# Substitutions in a minibinder against a Poribacteria DUF5678 domain

The target was a DUF5678 domain-containing protein from a Poribacteria bacterium, possibly a single domain of the full protein.

Target sequence: MREIIKYKPINKREFARKAKAIYETIRDEMEANYMGKIVAIDPETGDYFIGNSGIEAGQKARKRYPDKIFFLIRVGARAYTRL

The site centred on an exposed strand edge, flanked by two helices and surrounded by hydrophobic and basic side chains. The binder, an 88-residue helical protein, laid a short strand against that edge.

Starting binder: HLPFPVYLGGMSPKDRRQFLLDLADLLKKEFGMDVSEVKKRIKKAKSPKEAFKILFEAALDFAKKKKLSEKRFKSMYNFFKLIEEFMQ

Folding the sequences together gives this model.
Amino acid sequence: MREIIKYKPINKREFARKAKAIYETIRDEMEANYMGKIVAIDPETGDYFIGNSGIEAGQKARKRYPDKIFFLIRVGARAYTRL
Amino acid sequence: HLPFPVYLGGMSPKDRRQFLLDLADLLKKEFGMDVSEVKKRIKKAKSPKEAFKILFEAALDFAKKKKLSEKRFKSMYNFFKLIEEFMQ
């Protein structure tokens, strides 16, 4: 049996802002090497995890940080880039 | 294992729908859930929110039919509630 995990409350706006800022620092590398992949970002640590799908990226991130929430983005996605 | 809460608000509607299709495949793999019809409905959904509702209802119905323990049912319910919170 698996317990229900309670996650820390988050400010969604600040969570997304921090995650996007981290992504901007790695954007060129991601687009050069991982176009079309999914990146799961932990805004608290700055760590990120890459997968062929959101499920894969999220599973990798959970292995490392089982109690955290991750920001998902697809490398090269146009809708993300409202800078 | 099922629950890995993710924030999907940075993804396009198309990418959010794809995440839900991939989540359906995970439910099939981990629990033996039949997802063929629900995936067709997800693909036809007008929005990621509708697609999410389709999958959530199907997963809850499956959990009831399999008579999952109260703790496992609550775990699945809470996982989908977290996804729902971050779909907006």

All structures and binding effects here were computed, and none was observed experimentally. Each step altered the incumbent, the best design so far. Target residues are labelled as such; all others are the binder's.

## Step 1: P3→N and F4→I

In the loop before the binder's strand, P3 grazed target R62, while F4 lay against target I55, G58, Q59 and R62. The substitutions improved predicted binding, giving a new incumbent. N3 hydrogen-bonded to target Y7 and, through its backbone, to target R62, whereas I4 kept all of phenylalanine's partners except R62. The polar bonds may explain the gain, though neither substitution was tested alone.

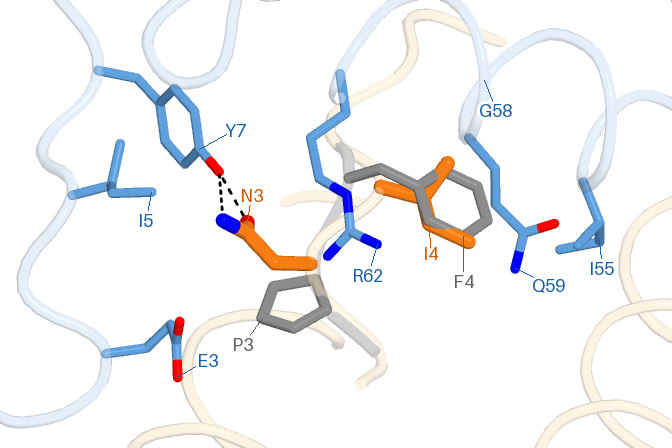
P3→N and F4→I near target Y7, I55, G58, Q59 and R62, with old side chains gray, new ones orange and target residues blue. In every panel, a dashed line is a polar contact in that particular model; the text follows the consensus of the predictions, so the two can differ.

## Step 2: I4→V and Y7→R

I4 touched target I55, G58 and Q59. On the strand, Y7 contacted target K12, F15 and F71 and made backbone hydrogen bonds with target F70 and L72. Predicted binding was greatly reduced. V4 reached only target G58, and R7 kept the backbone bonds but brought positive charge close to target K12. Lost packing and repulsion probably both contributed.

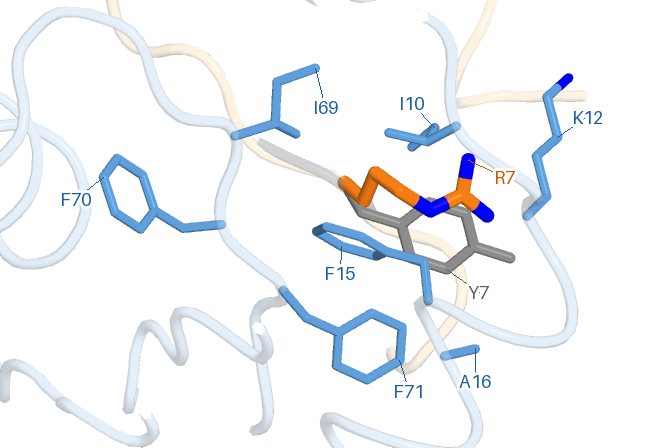
Y7→R beside target K12, F15, I69 and F71.

## Step 3: P5→L

Strand residue P5 rested on target Y7 and I69, its backbone bonded to target F70. Leucine improved predicted binding and was carried forward. It kept the same partners, while L82 gained target I5 and N3 lost its bond to target Y7. The contacts offer no clear explanation, although leucine may suit a strand better than proline does.

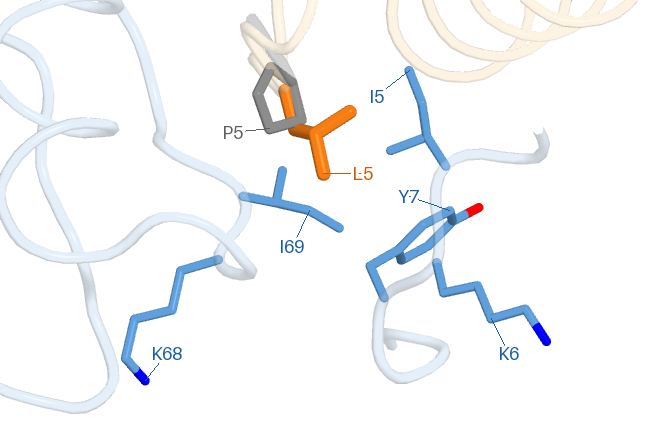
P5→L near target I5, Y7 and I69.

## Step 4: I4→F and F52→L

I4 still met target I55, G58 and Q59, while F52, in the third helix, had no lasting target contact. With predicted binding improved, this design became the incumbent. The restored F4 reached target R62 again, Y7 touched target A16, and N78 bonded to the backbone of target I5. The broad ring may cover the helix better, but L52, although off the interface, could have contributed indirectly.

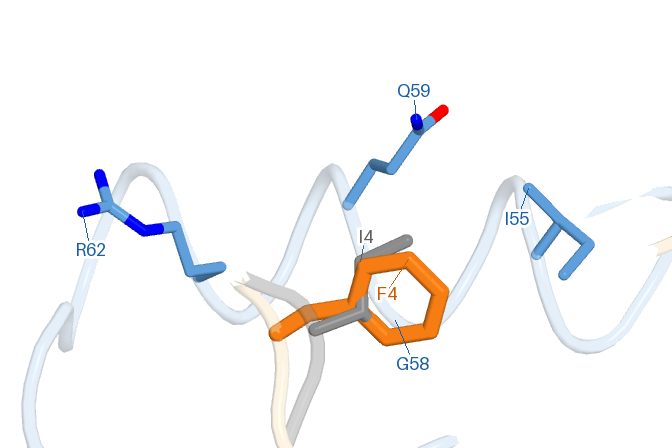
I4→F against target I55, G58, Q59 and R62.

## Step 5: S12→L and F19→L

Loop residue S12 skimmed target Y80, and F19, in the first helix, covered target G54, I55 and L72. Predicted binding was sharply reduced. No reliable binding pose emerged, so new contacts could not be read. Leucine may underfill the space F19 occupied, but S12→L could also be responsible.

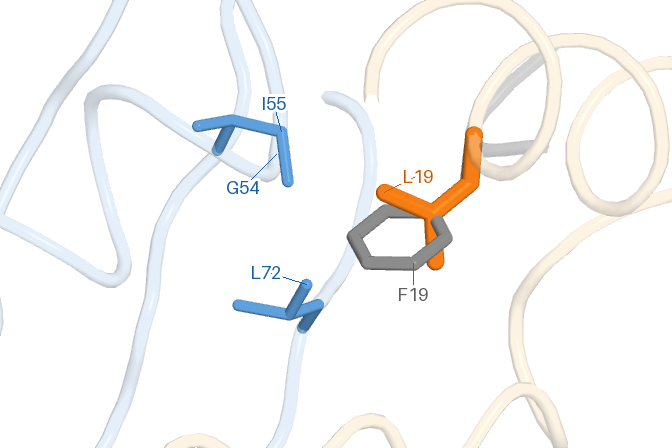
F19→L near target G54, I55 and L72.

## Step 6: D15→L and N78→G

D15, in the first helix, formed a salt bridge with target R74. N78, in the fourth, touched target I4 and bonded to the backbone of target I5. The pair reduced predicted binding. L15 still met target R74 but could not pair with its charge, and G78 made no stable contact. Either lost polar interaction could have mattered.

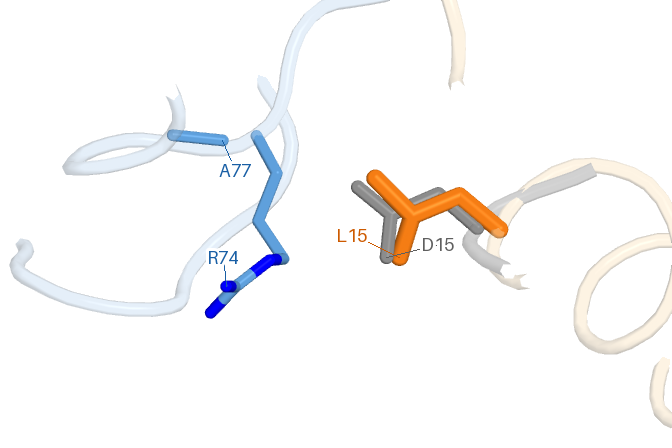
D15→L beside target R74 and A77.

## Step 7: N3→D and L82→F

N3 lay against target R62, bonding to it through the backbone; L82, in the fourth helix, touched target I5 and Y7. Predicted binding was essentially unchanged, and the incumbent stayed. D3 traded the backbone bond for a salt bridge, and F82 exchanged target I5 for I69. Gains and losses may have cancelled.

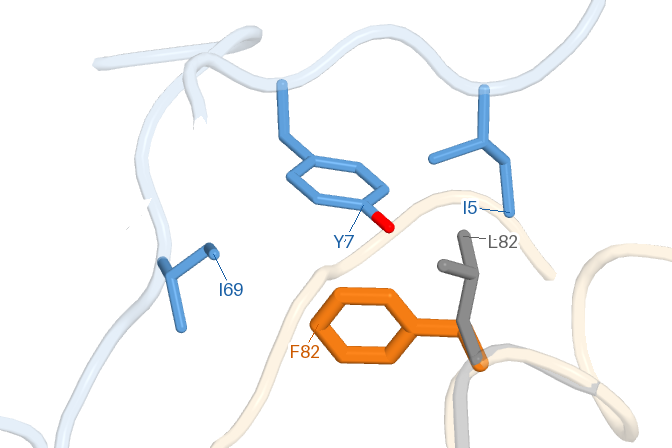
L82→F near target I5, Y7 and I69.

## Step 8: D15→S and E85→P

D15 paired with target R74, while E85, in the fourth helix, held target K12 through a salt bridge and a backbone hydrogen bond. A large reduction in predicted binding followed. Both replacements only brushed their former partners. Losing both salt bridges was probably costly, and proline may also have distorted the helix end.

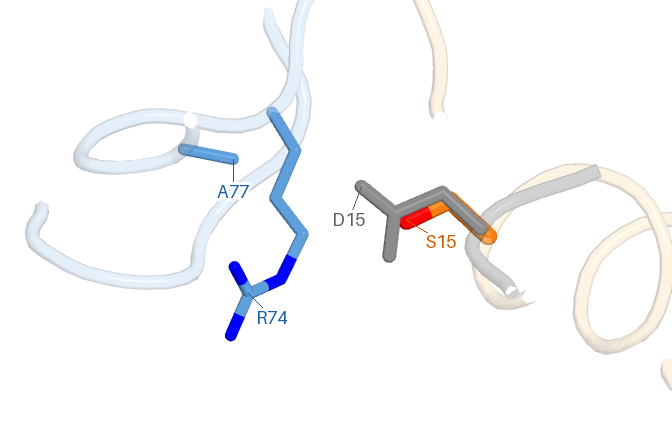
D15→S beside target R74 and A77.

## Step 9: V6→F and F86→W

Strand residue V6 touched target L72, and F86, in the fourth helix, sat among target Y7, I10, K12 and I69. These substitutions greatly reduced predicted binding. F6 reached target G58, which F4 lost, while W86 and L5 both ceased touching target Y7. The larger rings may have crowded their neighbours.

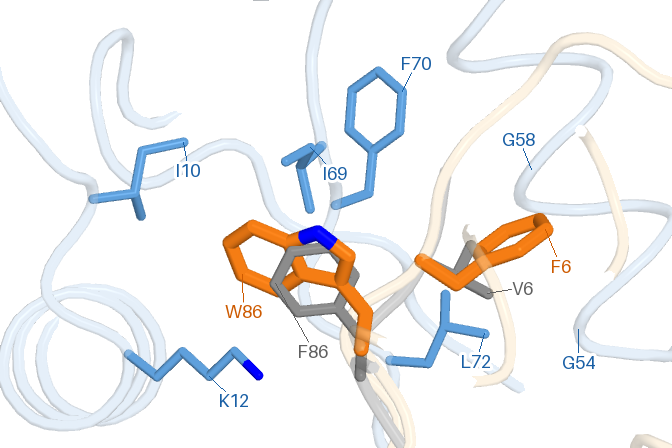
V6→F and F86→W near target I10, K12, G58, I69 and L72.

## Step 10: V6→A and R16→Q

V6 rested on target L72, while R16, in the first helix, grazed target Y80. Predicted binding was much reduced. A6 still touched target L72, Q16 had no persistent partner, and M11 lost target I73. These small shifts hardly explain the result, though alanine fills less space than valine and favors strands less.

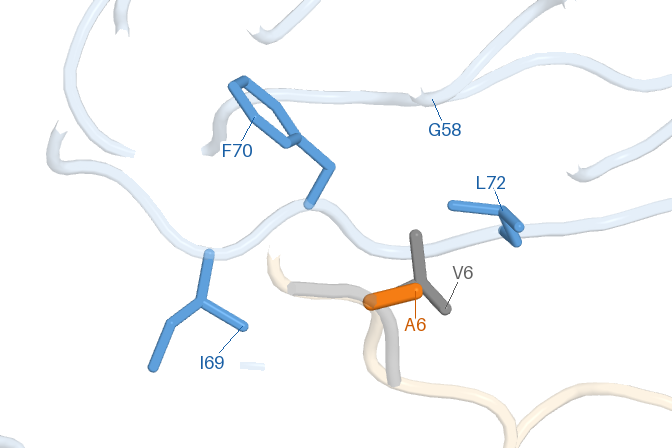
V6→A near target F70 and L72.

## Step 11: F4→H and D15→E

F4 spanned the target helix from I55 to R62, and D15 paired with target R74. Predicted binding was severely reduced, with no dependable pose to inspect. Histidine is more polar than phenylalanine, and glutamate carries its charge farther out than aspartate; either might have disturbed the fit.

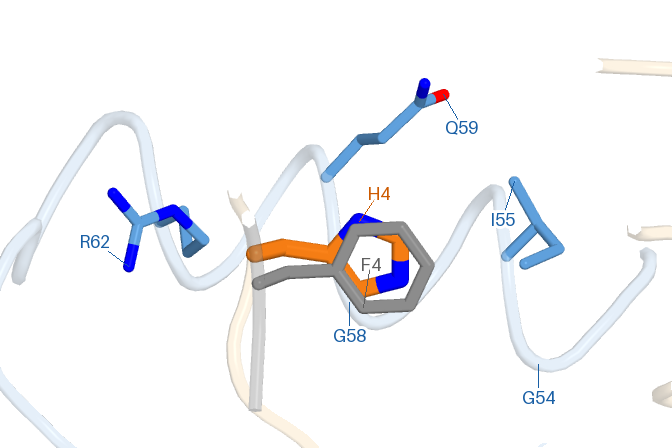
F4→H near target I55, G58, Q59 and R62.

## Step 12: S75→N and Q88→Y

S75, in the fourth helix, bonded to the backbone of target E3, and terminal Q88 skimmed target K12. The substitutions left predicted binding about unchanged and were not kept. N75 only brushed target I4 and I5, and Y88 found no regular partner. S75's bond seemed dispensable, perhaps offset by new contacts from D22 to target S53 and F79 to target I5.

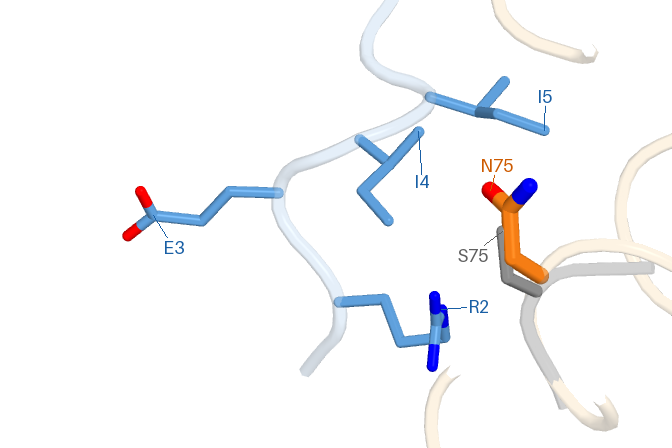
S75→N near target E3, I4 and I5.

## Step 13: M11→F

M11, in the loop after the strand, lay on target L72 and I73. With phenylalanine, predicted binding was effectively unchanged, so methionine stayed. F11 kept both partners and added target I38, while Y7 lost target A16. There was apparently room for a ring, but no net benefit.

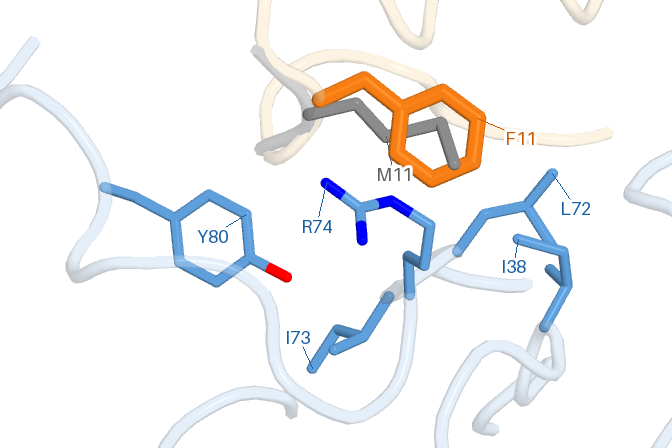
M11→F beside target I38, L72 and I73.

## Step 14: Y7→L

Y7 nestled among target K12, F15, A16 and F71. This single substitution greatly reduced predicted binding. L7 kept the backbone bonds and target F15 and F71, and gained target I69, but missed target K12 and A16. Hydrophobicity alone seemed insufficient; tyrosine's long, flat shape probably fitted better.

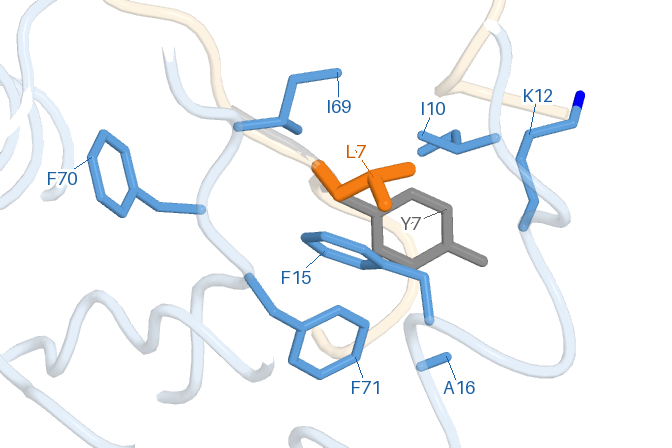
Y7→L among target K12, F15, A16, I69 and F71.

## Step 15: R16→I and D22→S

Both first-helix residues were marginal, R16 brushing target Y80 and D22 brushing target S53 and I55. Predicted binding came out roughly unchanged, and the incumbent stood. I16 made no lasting contact, and S22 remained peripheral. This tolerance suggests that V6→A was the costlier substitution in step 10.

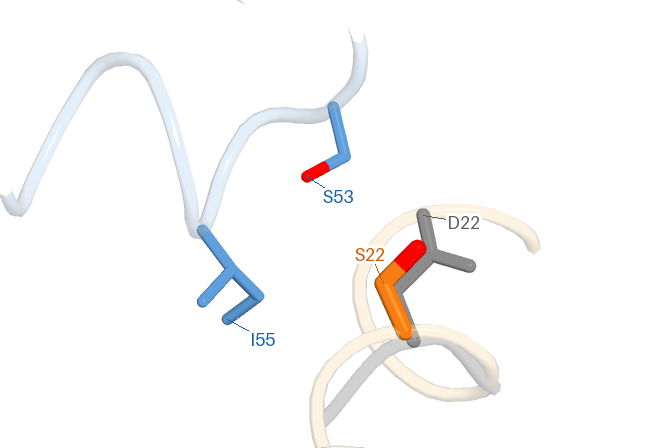
D22→S near target S53 and I55.

## Step 16: Y7→R and K71→R

Y7 contacted target K12, F15, A16 and F71, while K71, in the fourth helix, touched target E3. Together the substitutions reduced predicted binding. R7 gained target I10 and I69 but lost A16 and F71, and R71 had no stable partner. As in step 2, placing arginine beside target K12 was probably unfavorable.

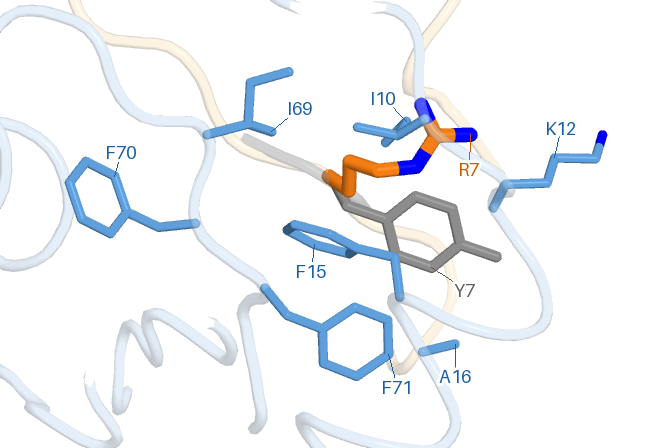
Y7→R beside target I10, K12, F15 and I69.

## Step 17: D15→Q

Here D15, the salt-bridge partner of target R74, was replaced alone. Predicted binding was reduced. Neutral Q15 still touched the arginine but formed no salt bridge, which suggests that aspartate's charge contributed beyond simple contact.

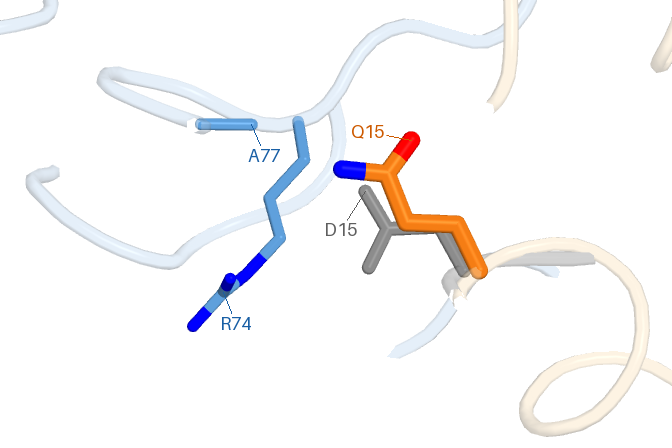
D15→Q beside target R74 and A77.

## Step 18: Y7→M and M11→Y

Y7 sat against target K12, F15, A16 and F71, and M11 against target L72 and I73. The outcome was a steep reduction in predicted binding. M7 kept its backbone bonds but lost target K12 and A16; Y11 added target I38. Since phenylalanine was tolerated at position 11, losing Y7 is the likelier cause, though Y11's hydroxyl was not tested separately.

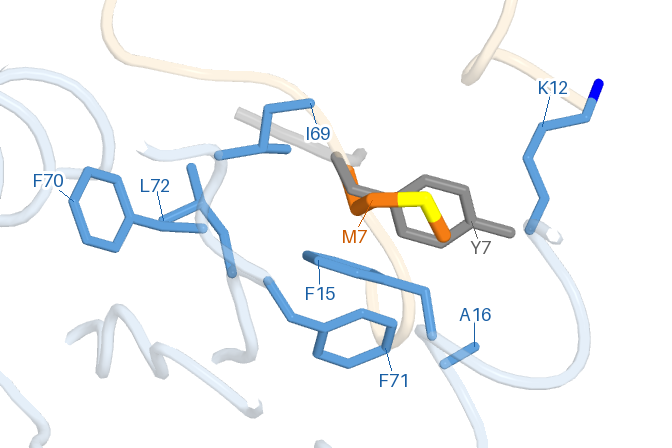
Y7→M among target K12, F15, A16 and F71.

## Step 19: V6→W and G10→F

V6 touched target L72, and loop residue G10 grazed target F71 and Y80. Predicted binding was heavily reduced. The binder shifted, with W6 meeting target G58, F70 and L72, and F10 meeting target A16, K20 and F71. F4, L5 and Y7 each lost a partner, suggesting that the added bulk displaced the strand.

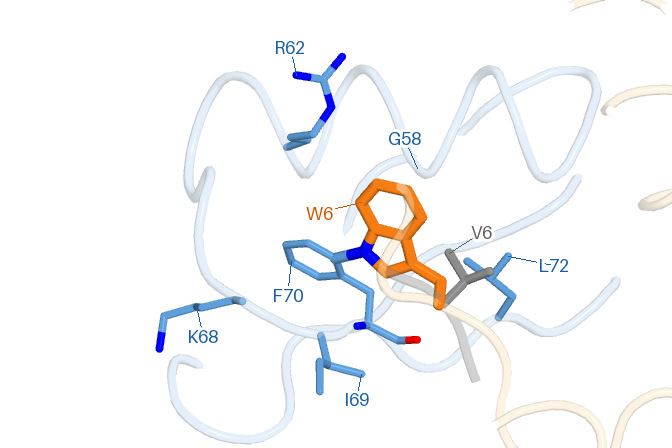
V6→W near target G58, F70 and L72.

## The final design

The best design came from step 4 and carried P3→N, P5→L and F52→L, with F4 restored. Its predicted binding was greatly improved over the start, and its interface was modelled with confidence.

Final binder: HLNFLVYLGGMSPKDRRQFLLDLADLLKKEFGMDVSEVKKRIKKAKSPKEALKILFEAALDFAKKKKLSEKRFKSMYNFFKLIEEFMQ

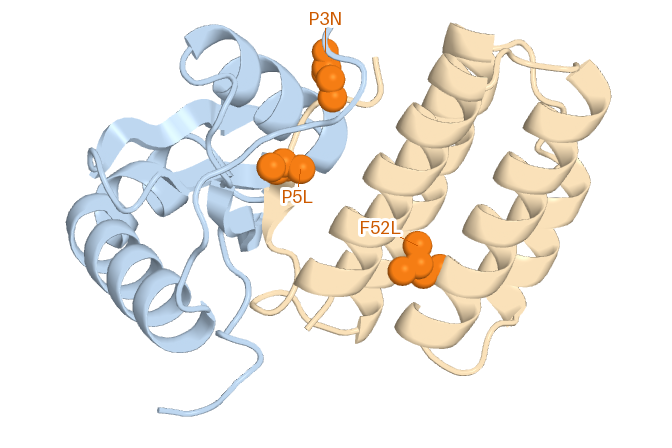
The final complex, with the target pale blue, the binder pale orange and side chains differing from the start as orange spheres.

## What this target wants from a binder

The predictions favor a strand whose backbone pairs with target F70 and L72, carrying leucine rather than proline at position 5 and tyrosine at position 7, against target K12, F15, A16 and F71. They also favor aspartate at position 15, opposite target R74.

Paired substitutions gave less certain support for compact valine at position 6, phenylalanines at positions 4 and 19 around target I55, and E85 and F86 beside target K12. Position 3 accepted asparagine or aspartate near target R62, while positions 11, 16, 22, 75 and 88 allowed some variation.

The predictions argue against positive charge or non-aromatic side chains at position 7, neutral residues at position 15, and either bulky rings or alanine at position 6.